# Reshaping a nanobody against an IS5 family transposase

The target is an IS5 family transposase from Enterobacteriaceae.

Target sequence: KSVNVSFKTSTRGEIAHLVIDSTGLKVFGEGERKVRKHGKERRRIWRKLHLAVDSNTHEVVCADLSLNNVTDSEAFPGLIRQTHRKIRAAAADGACDTRLCHDELRRKKISALIPPRKGAGYWPGEYADRNRAVANQRL

Starting nanobody, numbered sequentially along the chain: QLQLVESGGGLVQAGGSMRLSCAASGSVANFLMGWHRQAPGKQRELVAAIVLNVTMYDDSVKGRFTISRDNTKNTVYLQMNSLKVEDTAVYYCARYGLLSGRYLYWGQGTQVTVSS

The predicted pose of the binder on its target:
């Protein structure tokens, strides 16, 4: 179950660098649960906390809580949309190197700071900046 | 330097209720705040966390504990209902340093003892 949240922040106006951290914090902080030996063991359903953070103020501007089966790239567009502010650049790890994430950033004219995945190939279409990053990674 | 001070702990009978408070010397509104506990002989574990309007709970306390905050007082609360002997622990308030990656700011802890 995903919940999108947005809040007022200490600043208004353009966010120069938004950081998306799709595992944010391992809020359960716990190891493997299946080792209980009295027959009451069950696997714990992990929860992900997806955060959009203004890297200059260190404030969380959006959060989304999901079960562990929601991918980082699936949560990414909602976090961008719910920020409700202009964003100059957005950073995320390579799990967000997907057409879905790049399309959202391009549509909103946000510079993508997402490393290409290992073994990334070129994409046909309007992905010139992303494909340049792929070529640079190969050098 | 952020300071966190827990209060409200003590002795309570099983089935009872207790509210813990965590007074912060700085803002709690846009930061990840959590309550942790450490029972005798056990590792410290996250009990509940709050960021913006998002809350989350360890399964062992879900439905019995409620985390909340008052941003005007820079205070985080843990309302604990239907307490069990297993809830006996030192409870700690923490603020997580997300972009620094290494620092949690911790309070000194408050003892909660649940008697049968």
């Amino acid at each position: 179950k995903s919940v999108n949240v947005s809040f007022k922040t200490s600043t208004r106006g353009e966010i120069a660098h938004l950081v998306i951290d799709s595992t944010g914090l391992k809020v359960f902080g716990e190891g493997e649960r299946k080792v209980r030996k009295h027959g009451k063991e069950r696997r714990r359903i992990w929860r992900k906390l997806h955060l959009a953070v203004d890297s200059n103020t260190h404030e969380v501007v959006c959060a989304d809580l999901s079960l562990n089966n929601v991918t980082d790239s699936e949560a990414f567009p909602g976090l961008i949309r719910q920020t409700h502010r202009k964003i100059r650049a957005a950073a995320a790890d390579g799990a967000c190197d997907t057409r879905l994430c790049h399309d959202e950033l391009r549509r909103k004219k946000i510079s993508a700071l997402i490393p290409p995945r290992k073994g990334a190939g070129y994409w046909p279409g309007e992905y010139a900046d992303r494909n340049r990053a792929v070529a640079n990674q190969r050098l | 330097q952020l300071q966190l001070v827990e209060s409200g702990g003590g002795l309570v009978q099983a089935g009872g209720s207790m509210r813990l408070s965590c007074a912060a010397s700085g803002s709690v509104a846009n930061f990840l705040m959590g309550w942790h506990r450490q029972a005798p002989g056990k590792q410290r574990e996250l009990v509940a966390a709050i960021v913006l309007n998002v809350t989350m709970y360890d399964d062992s306390v879900k439905g019995r504990f409620t985390i909340s905050r008052d941003n005007t007082k820079n205070t985080v609360y843990l309302q604990m209902n239907s307490l069990k002997v297993e809830d006996t622990a030192v409870y700690y308030c923490a603020r997580y340093g997300l972009l620094s990656g290494r620092y949690l700011y911790w309070g000194q802890g408050t003892q909660v003892t649940v008697s049968s």

All structures and binding effects here are computed, and only experiments could confirm them.

## 1. Val51Lys

What happens when a small hydrophobic residue in the nanobody's CDR2 loop becomes lysine? Val51Lys is expected to hurt greatly. The valine rests against target Leu49 and Val60, whereas the variant has no reliably predicted binding pose. Burying a long, charged side chain in this oily patch is probably too costly, and valine stays.

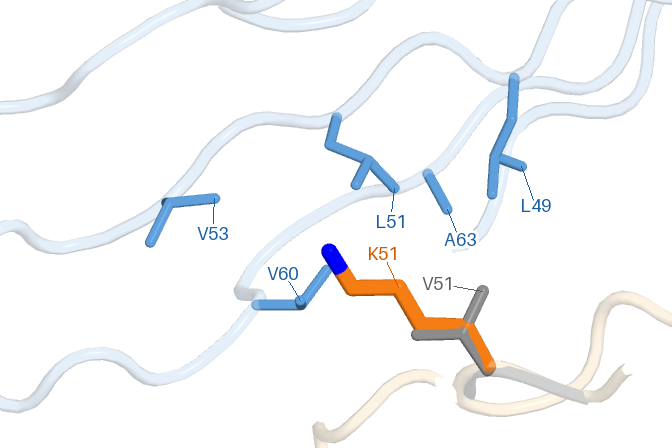
Val51Lys laid onto the earlier pose, with the old side chain gray, the new one orange and target residues, including Leu49 and Val60, blue. The close-ups each come from a single predicted structure, whose polar contacts are dashed; the description keeps to bonds found in a majority of the models.

## 2. Leu52Phe

Can the next CDR2 position take an aromatic ring? Leu52Phe scores below the starting design and is dropped. Leucine fits among target Phe7, Val60 and Cys62, but with phenylalanine the model cannot place the nanobody confidently. Both residues are hydrophobic, so size or shape is the likely problem.

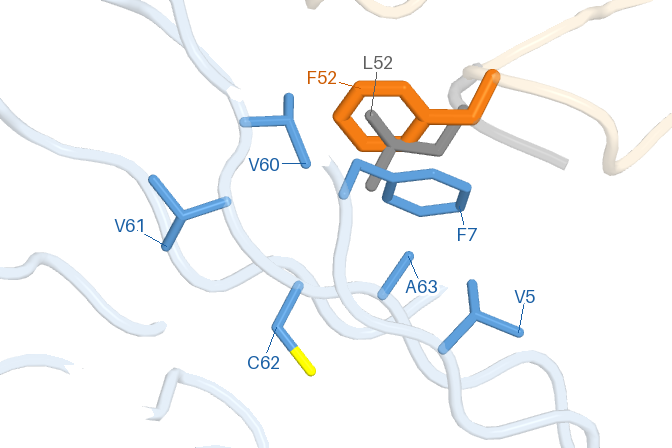
Leu52Phe beside target Phe7, Val60 and Cys62.

## 3. Leu98Val

What does shortening a CDR3 side chain do? Leu98Val is favored by the calculation and gives the best design so far. Valine keeps leucine's contact with target Val53, and binder Asn30 gains a hydrogen bond to the backbone of target Lys8. The smaller residue may let neighboring loops settle more comfortably.

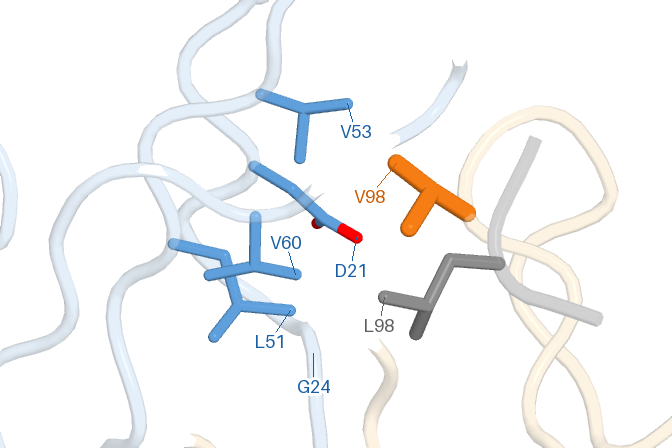
Leu98Val near target Leu51, Val53 and Val60.

## 4. Val54Leu

Does an extra carbon matter at position 54 in CDR2? Val54Leu scores about level with the best design so far and is not kept. Valine packs against target Val3 and Leu65, while leucine only grazes target Leu49 and Leu65. A new contact between binder Tyr96 and target Leu51 may offset the looser fit.

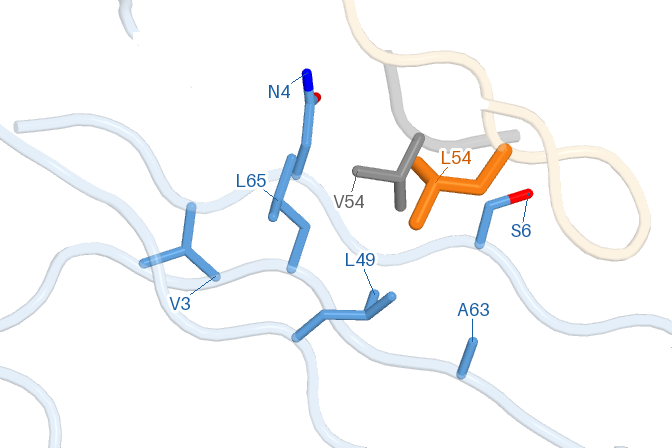
Val54Leu with target Val3, Leu49 and Leu65.

## 5. Tyr103Asn

Can a small polar residue replace a CDR3 tyrosine? Tyr103Asn is far less likely to bind, by the model, so tyrosine remains. The ring only brushes target Leu25, yet the variant has no dependable pose. So light a contact does not explain the loss, though the ring might also support the loop's shape.

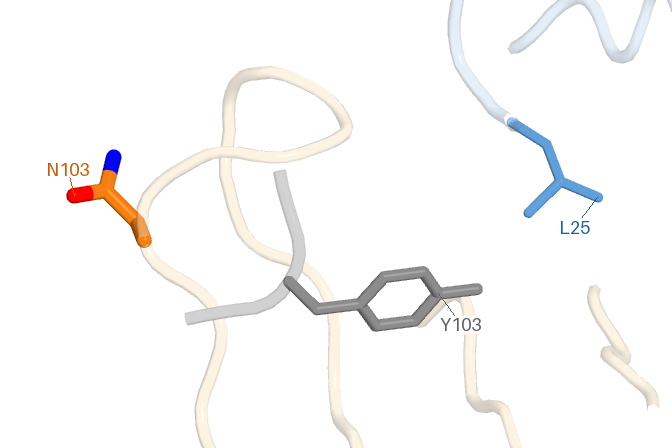
Tyr103Asn laid onto the earlier pose, next to target Leu25.

## 6. Ala29Leu/Tyr103Met

How does methionine fare there, together with a larger residue in CDR1? Ala29Leu/Tyr103Met is expected to be a weaker binder, and neither substitution is kept. Leu29 skims target Phe7, as alanine does, and also target Lys8, while Met103 finds no lasting partner.

Binder Tyr96 and Leu99 gain contacts, but binder Asn30 loses its hydrogen bond to the backbone of target Val60, and binder Leu52 leaves target Val60 and Cys62. Either substitution could be responsible.

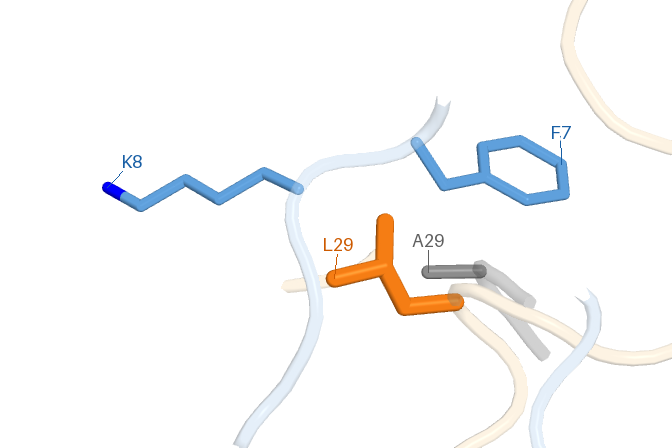
Ala29Leu alongside target Phe7 and Lys8.

## 7. Thr55Leu

What if a polar CDR2 residue turns hydrophobic? Thr55Leu is expected to help and is carried forward. Both side chains make only glancing contact with target Leu65, so local packing offers no explanation. The benefit may be indirect, since binder Tyr96 now hydrogen-bonds to target Asp21 and leans on target Leu51.

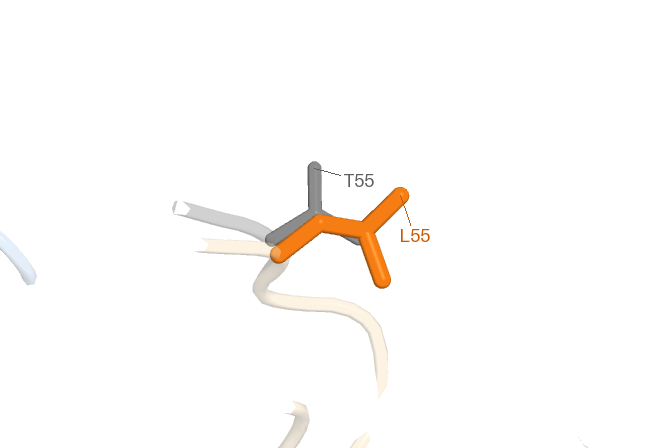
Thr55Leu, with no target residue close enough to be drawn.

## 8. Val51Tyr

Does position 51 accept a large residue that carries no charge? Val51Tyr is strongly disfavored by the calculation and is discarded. Valine's fit against target Leu49 and Val60 gives way to an uncertain pose. Lysine and tyrosine are both larger and more polar than valine, which suggests a tight, nonpolar site.

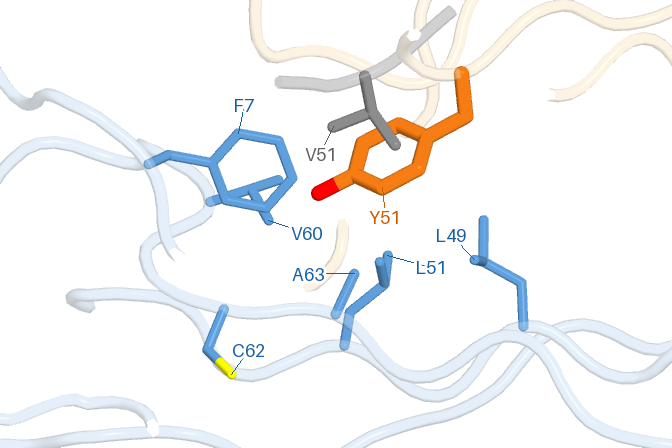
Val51Tyr among target Leu49, Leu51 and Val60.

## 9. Val98Leu

With Leu55 in place, what comes of restoring the original residue at 98? Val98Leu scores far below the best design so far, so valine stays. Leucine keeps the contact with target Val53 and even adds target Val60. The contacts do not explain the drop, although crowding would fit both this result and round 3.

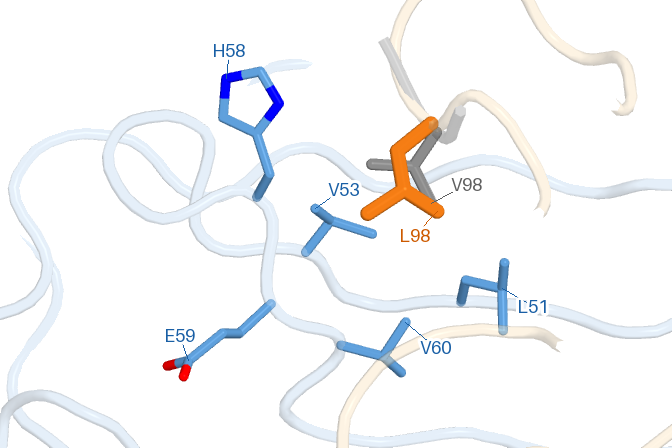
Val98Leu near target Val53, His58 and Val60.

## 10. Tyr103Phe

Does the hydroxyl of binder Tyr103 matter? Tyr103Phe makes little predicted difference and is not adopted in this round. Either ring lightly touches target Leu25. Binder Val54 gains contact with target Val5, while binder Tyr96 loses its hydrogen bond to target Asp21. Set beside round 5, this suggests that the ring matters more than its hydroxyl.

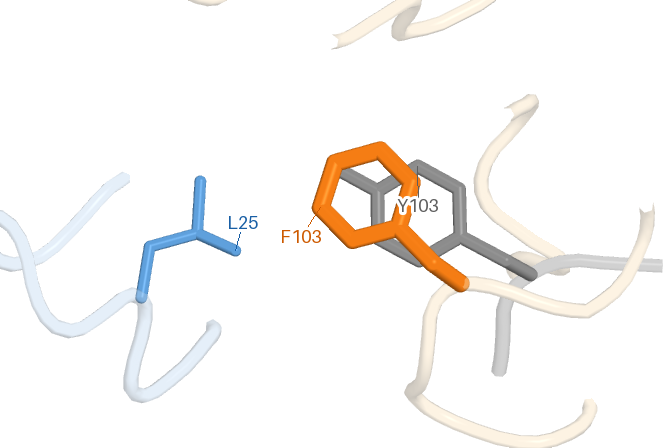
Tyr103Phe beside target Leu25.

## 11. Val54Ile/Tyr103Phe

What if that phenylalanine comes with isoleucine at 54? Val54Ile/Tyr103Phe is expected to be a stronger binder and becomes the best design so far. Ile54 keeps the contacts that valine now makes with target Ala63 and Leu65 and adds Asp64, while binder Phe103 settles against target Leu25.

The pose shifts, and binder Asp59, in the framework, meets target Phe28 and forms a salt bridge with target Arg44. Binder Leu52 loses target Phe7, and binder Tyr96 its bond to target Asp21. Phenylalanine alone is neutral, so isoleucine seems to contribute, but it may need the pairing.

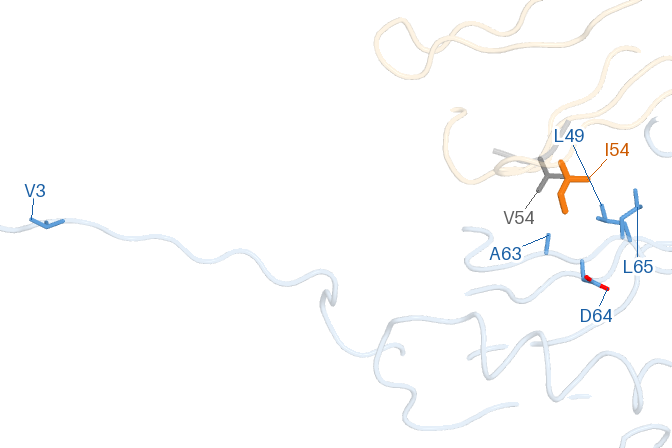
Val54Ile with target Ala63, Asp64 and Leu65.

## 12. Leu32Asp

Can CDR1 carry a negative charge at position 32? Leu32Asp is expected to hurt badly and is rejected. Leucine lies against target Leu49, and with aspartate no convincing pose emerges. A carboxylate there would probably shed water without finding a compensating partner.

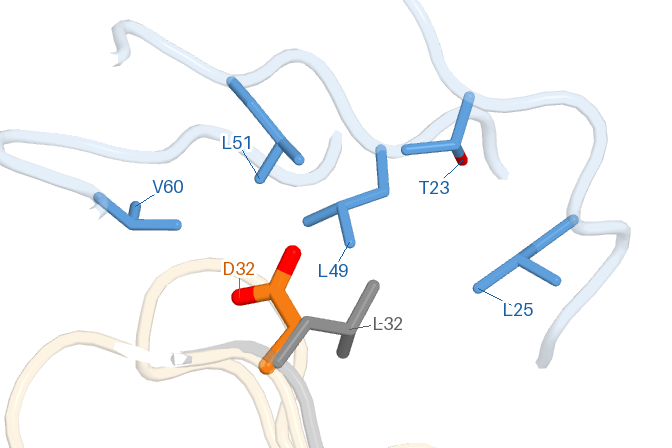
Leu32Asp laid onto the earlier pose, near target Leu25, Leu49 and Leu51.

## 13. Phe103Met

Can a flexible hydrophobic chain stand in for the ring at 103? Phe103Met is disfavored by the calculation, and phenylalanine is retained. Methionine loses the contact with target Leu25, and the pose moves. Binder Leu32, Leu52 and Leu99 gain contacts, but binder Ile54 parts from target Asp64, and binder Asp59 from target Phe28 and Arg44. A rigid ring may help hold the nanobody's orientation.

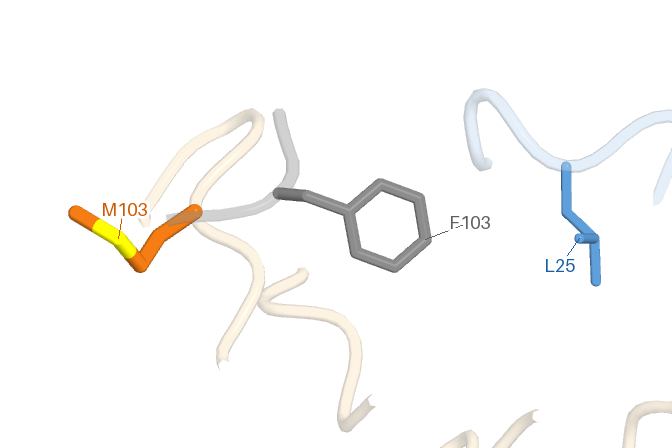
Phe103Met next to target Leu25.

## 14. Asn30Arg/Met56Trp

What follows from enlarging residues in CDR1 and CDR2 together? Asn30Arg/Met56Trp is expected to be a much weaker binder and is set aside. Arg30 preserves asparagine's contact with target Glu59 and backbone pairing with Val60, and adds a hydrogen bond to the backbone of target Lys8.

Binder Met56 nestles among target Val27, Leu49 and Leu65, whereas tryptophan merely grazes Val27. The pose shifts, and binder Asp59 loses its salt bridge to target Arg44. Tryptophan looks the likelier cause, but this round cannot separate the two.

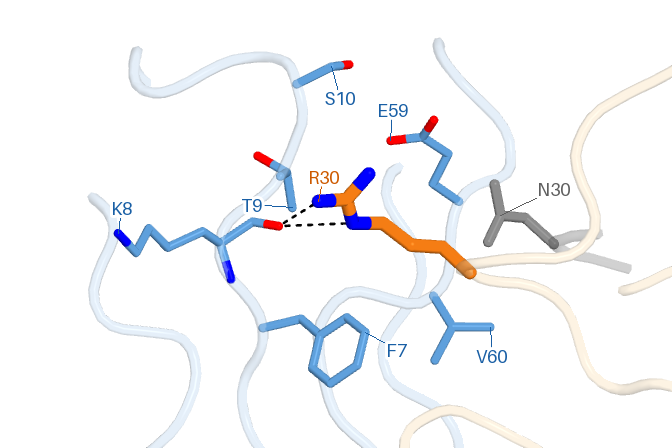
Asn30Arg near target Lys8, Glu59 and Val60.

## 15. Met56Tyr

How does an aromatic residue at 56 do on its own? Met56Tyr scores far below the best design so far, so methionine stays. Tyrosine keeps target Val27 and hydrogen-bonds to the backbone of target Lys26, but gives up Leu49 and Leu65. The salt bridge to target Arg44 also goes, as do contacts with target His58 and Leu25. Methionine probably bends into a space that a ring cannot follow.

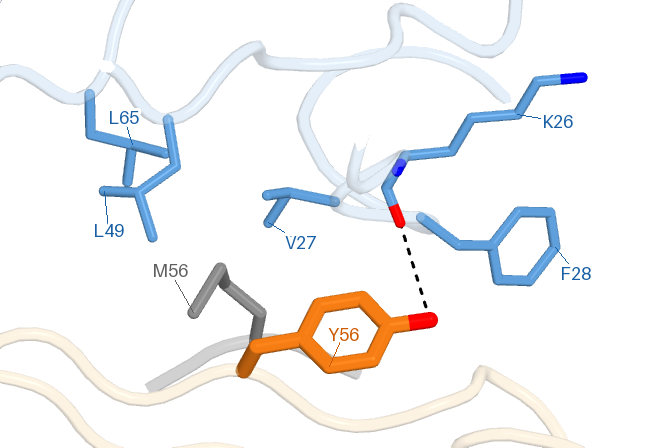
Met56Tyr with target Lys26, Val27, Leu49 and Leu65.

## 16. Tyr57Asp

What about trading the neighboring CDR2 tyrosine for an acid? Tyr57Asp is more likely to bind, by the model, and is kept. The backbone hydrogen bond with target Phe28 survives, and aspartate adds a salt bridge to target Arg44, the probable source of the gain. Elsewhere, binder Asn30 picks up target Lys8 and Thr9 and binder Val51 reaches target Leu51, while binder Ile54 loses target Asp64.

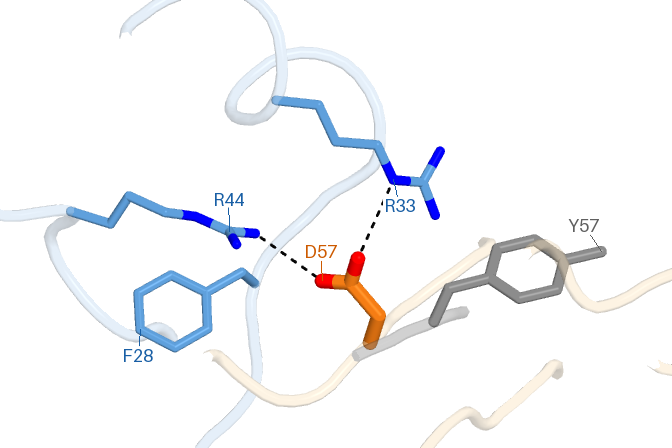
Tyr57Asp beside target Phe28, Arg33 and Arg44.

## What this target wants from a binder

The best design overall carries Val54Ile/Thr55Leu/Tyr57Asp/Leu98Val/Tyr103Phe. It scores far above the starting nanobody, and its interface is predicted with confidence.

Final sequence: QLQLVESGGGLVQAGGSMRLSCAASGSVANFLMGWHRQAPGKQRELVAAIVLNILMDDDSVKGRFTISRDNTKNTVYLQMNSLKVEDTAVYYCARYGVLSGRFLYWGQGTQVTVSS

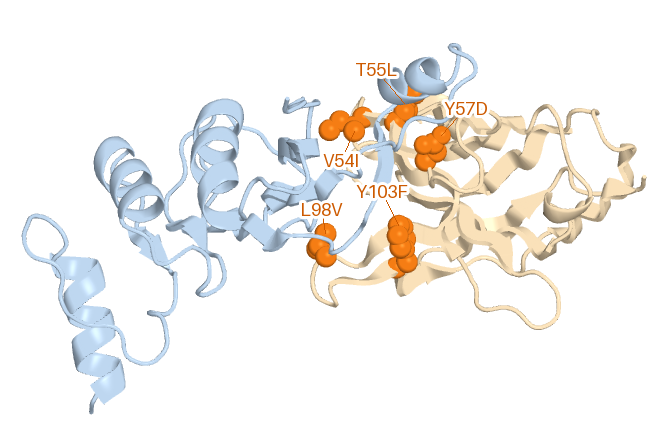
The final complex, with the target pale blue, the binder pale orange and the side chains that differ from the start as orange spheres.

The predictions favor a closely fitted hydrophobic center, where binder Leu32, Val51, Leu52, Ile54 and Met56 cover the target surface around Phe7, Val27, Leu49, Val60 and Leu65. Among the residues tried, position 51 does best with compact valine, 52 with leucine and 56 with flexible methionine. Leucine is also preferred at 55, for less clear reasons. In CDR3, the model favors valine at 98, against target Val53 and His58, and an aromatic ring at 103, beside target Leu25.

Polar groups fit where they have partners. Binder Asn30, Leu55 and Asp57 pair their backbones with target Val60, Glu30 and Phe28, respectively, and the acids at binder positions 57 and 59 meet target Arg44.

The calculations argue against aspartate at binder position 32, lysine at 51, rings at 51, 52 or 56, leucine at 98 and removal of the ring at 103. Overall, they favor preserving the fit of the hydrophobic center and adding charge where an opposite charge lies within reach.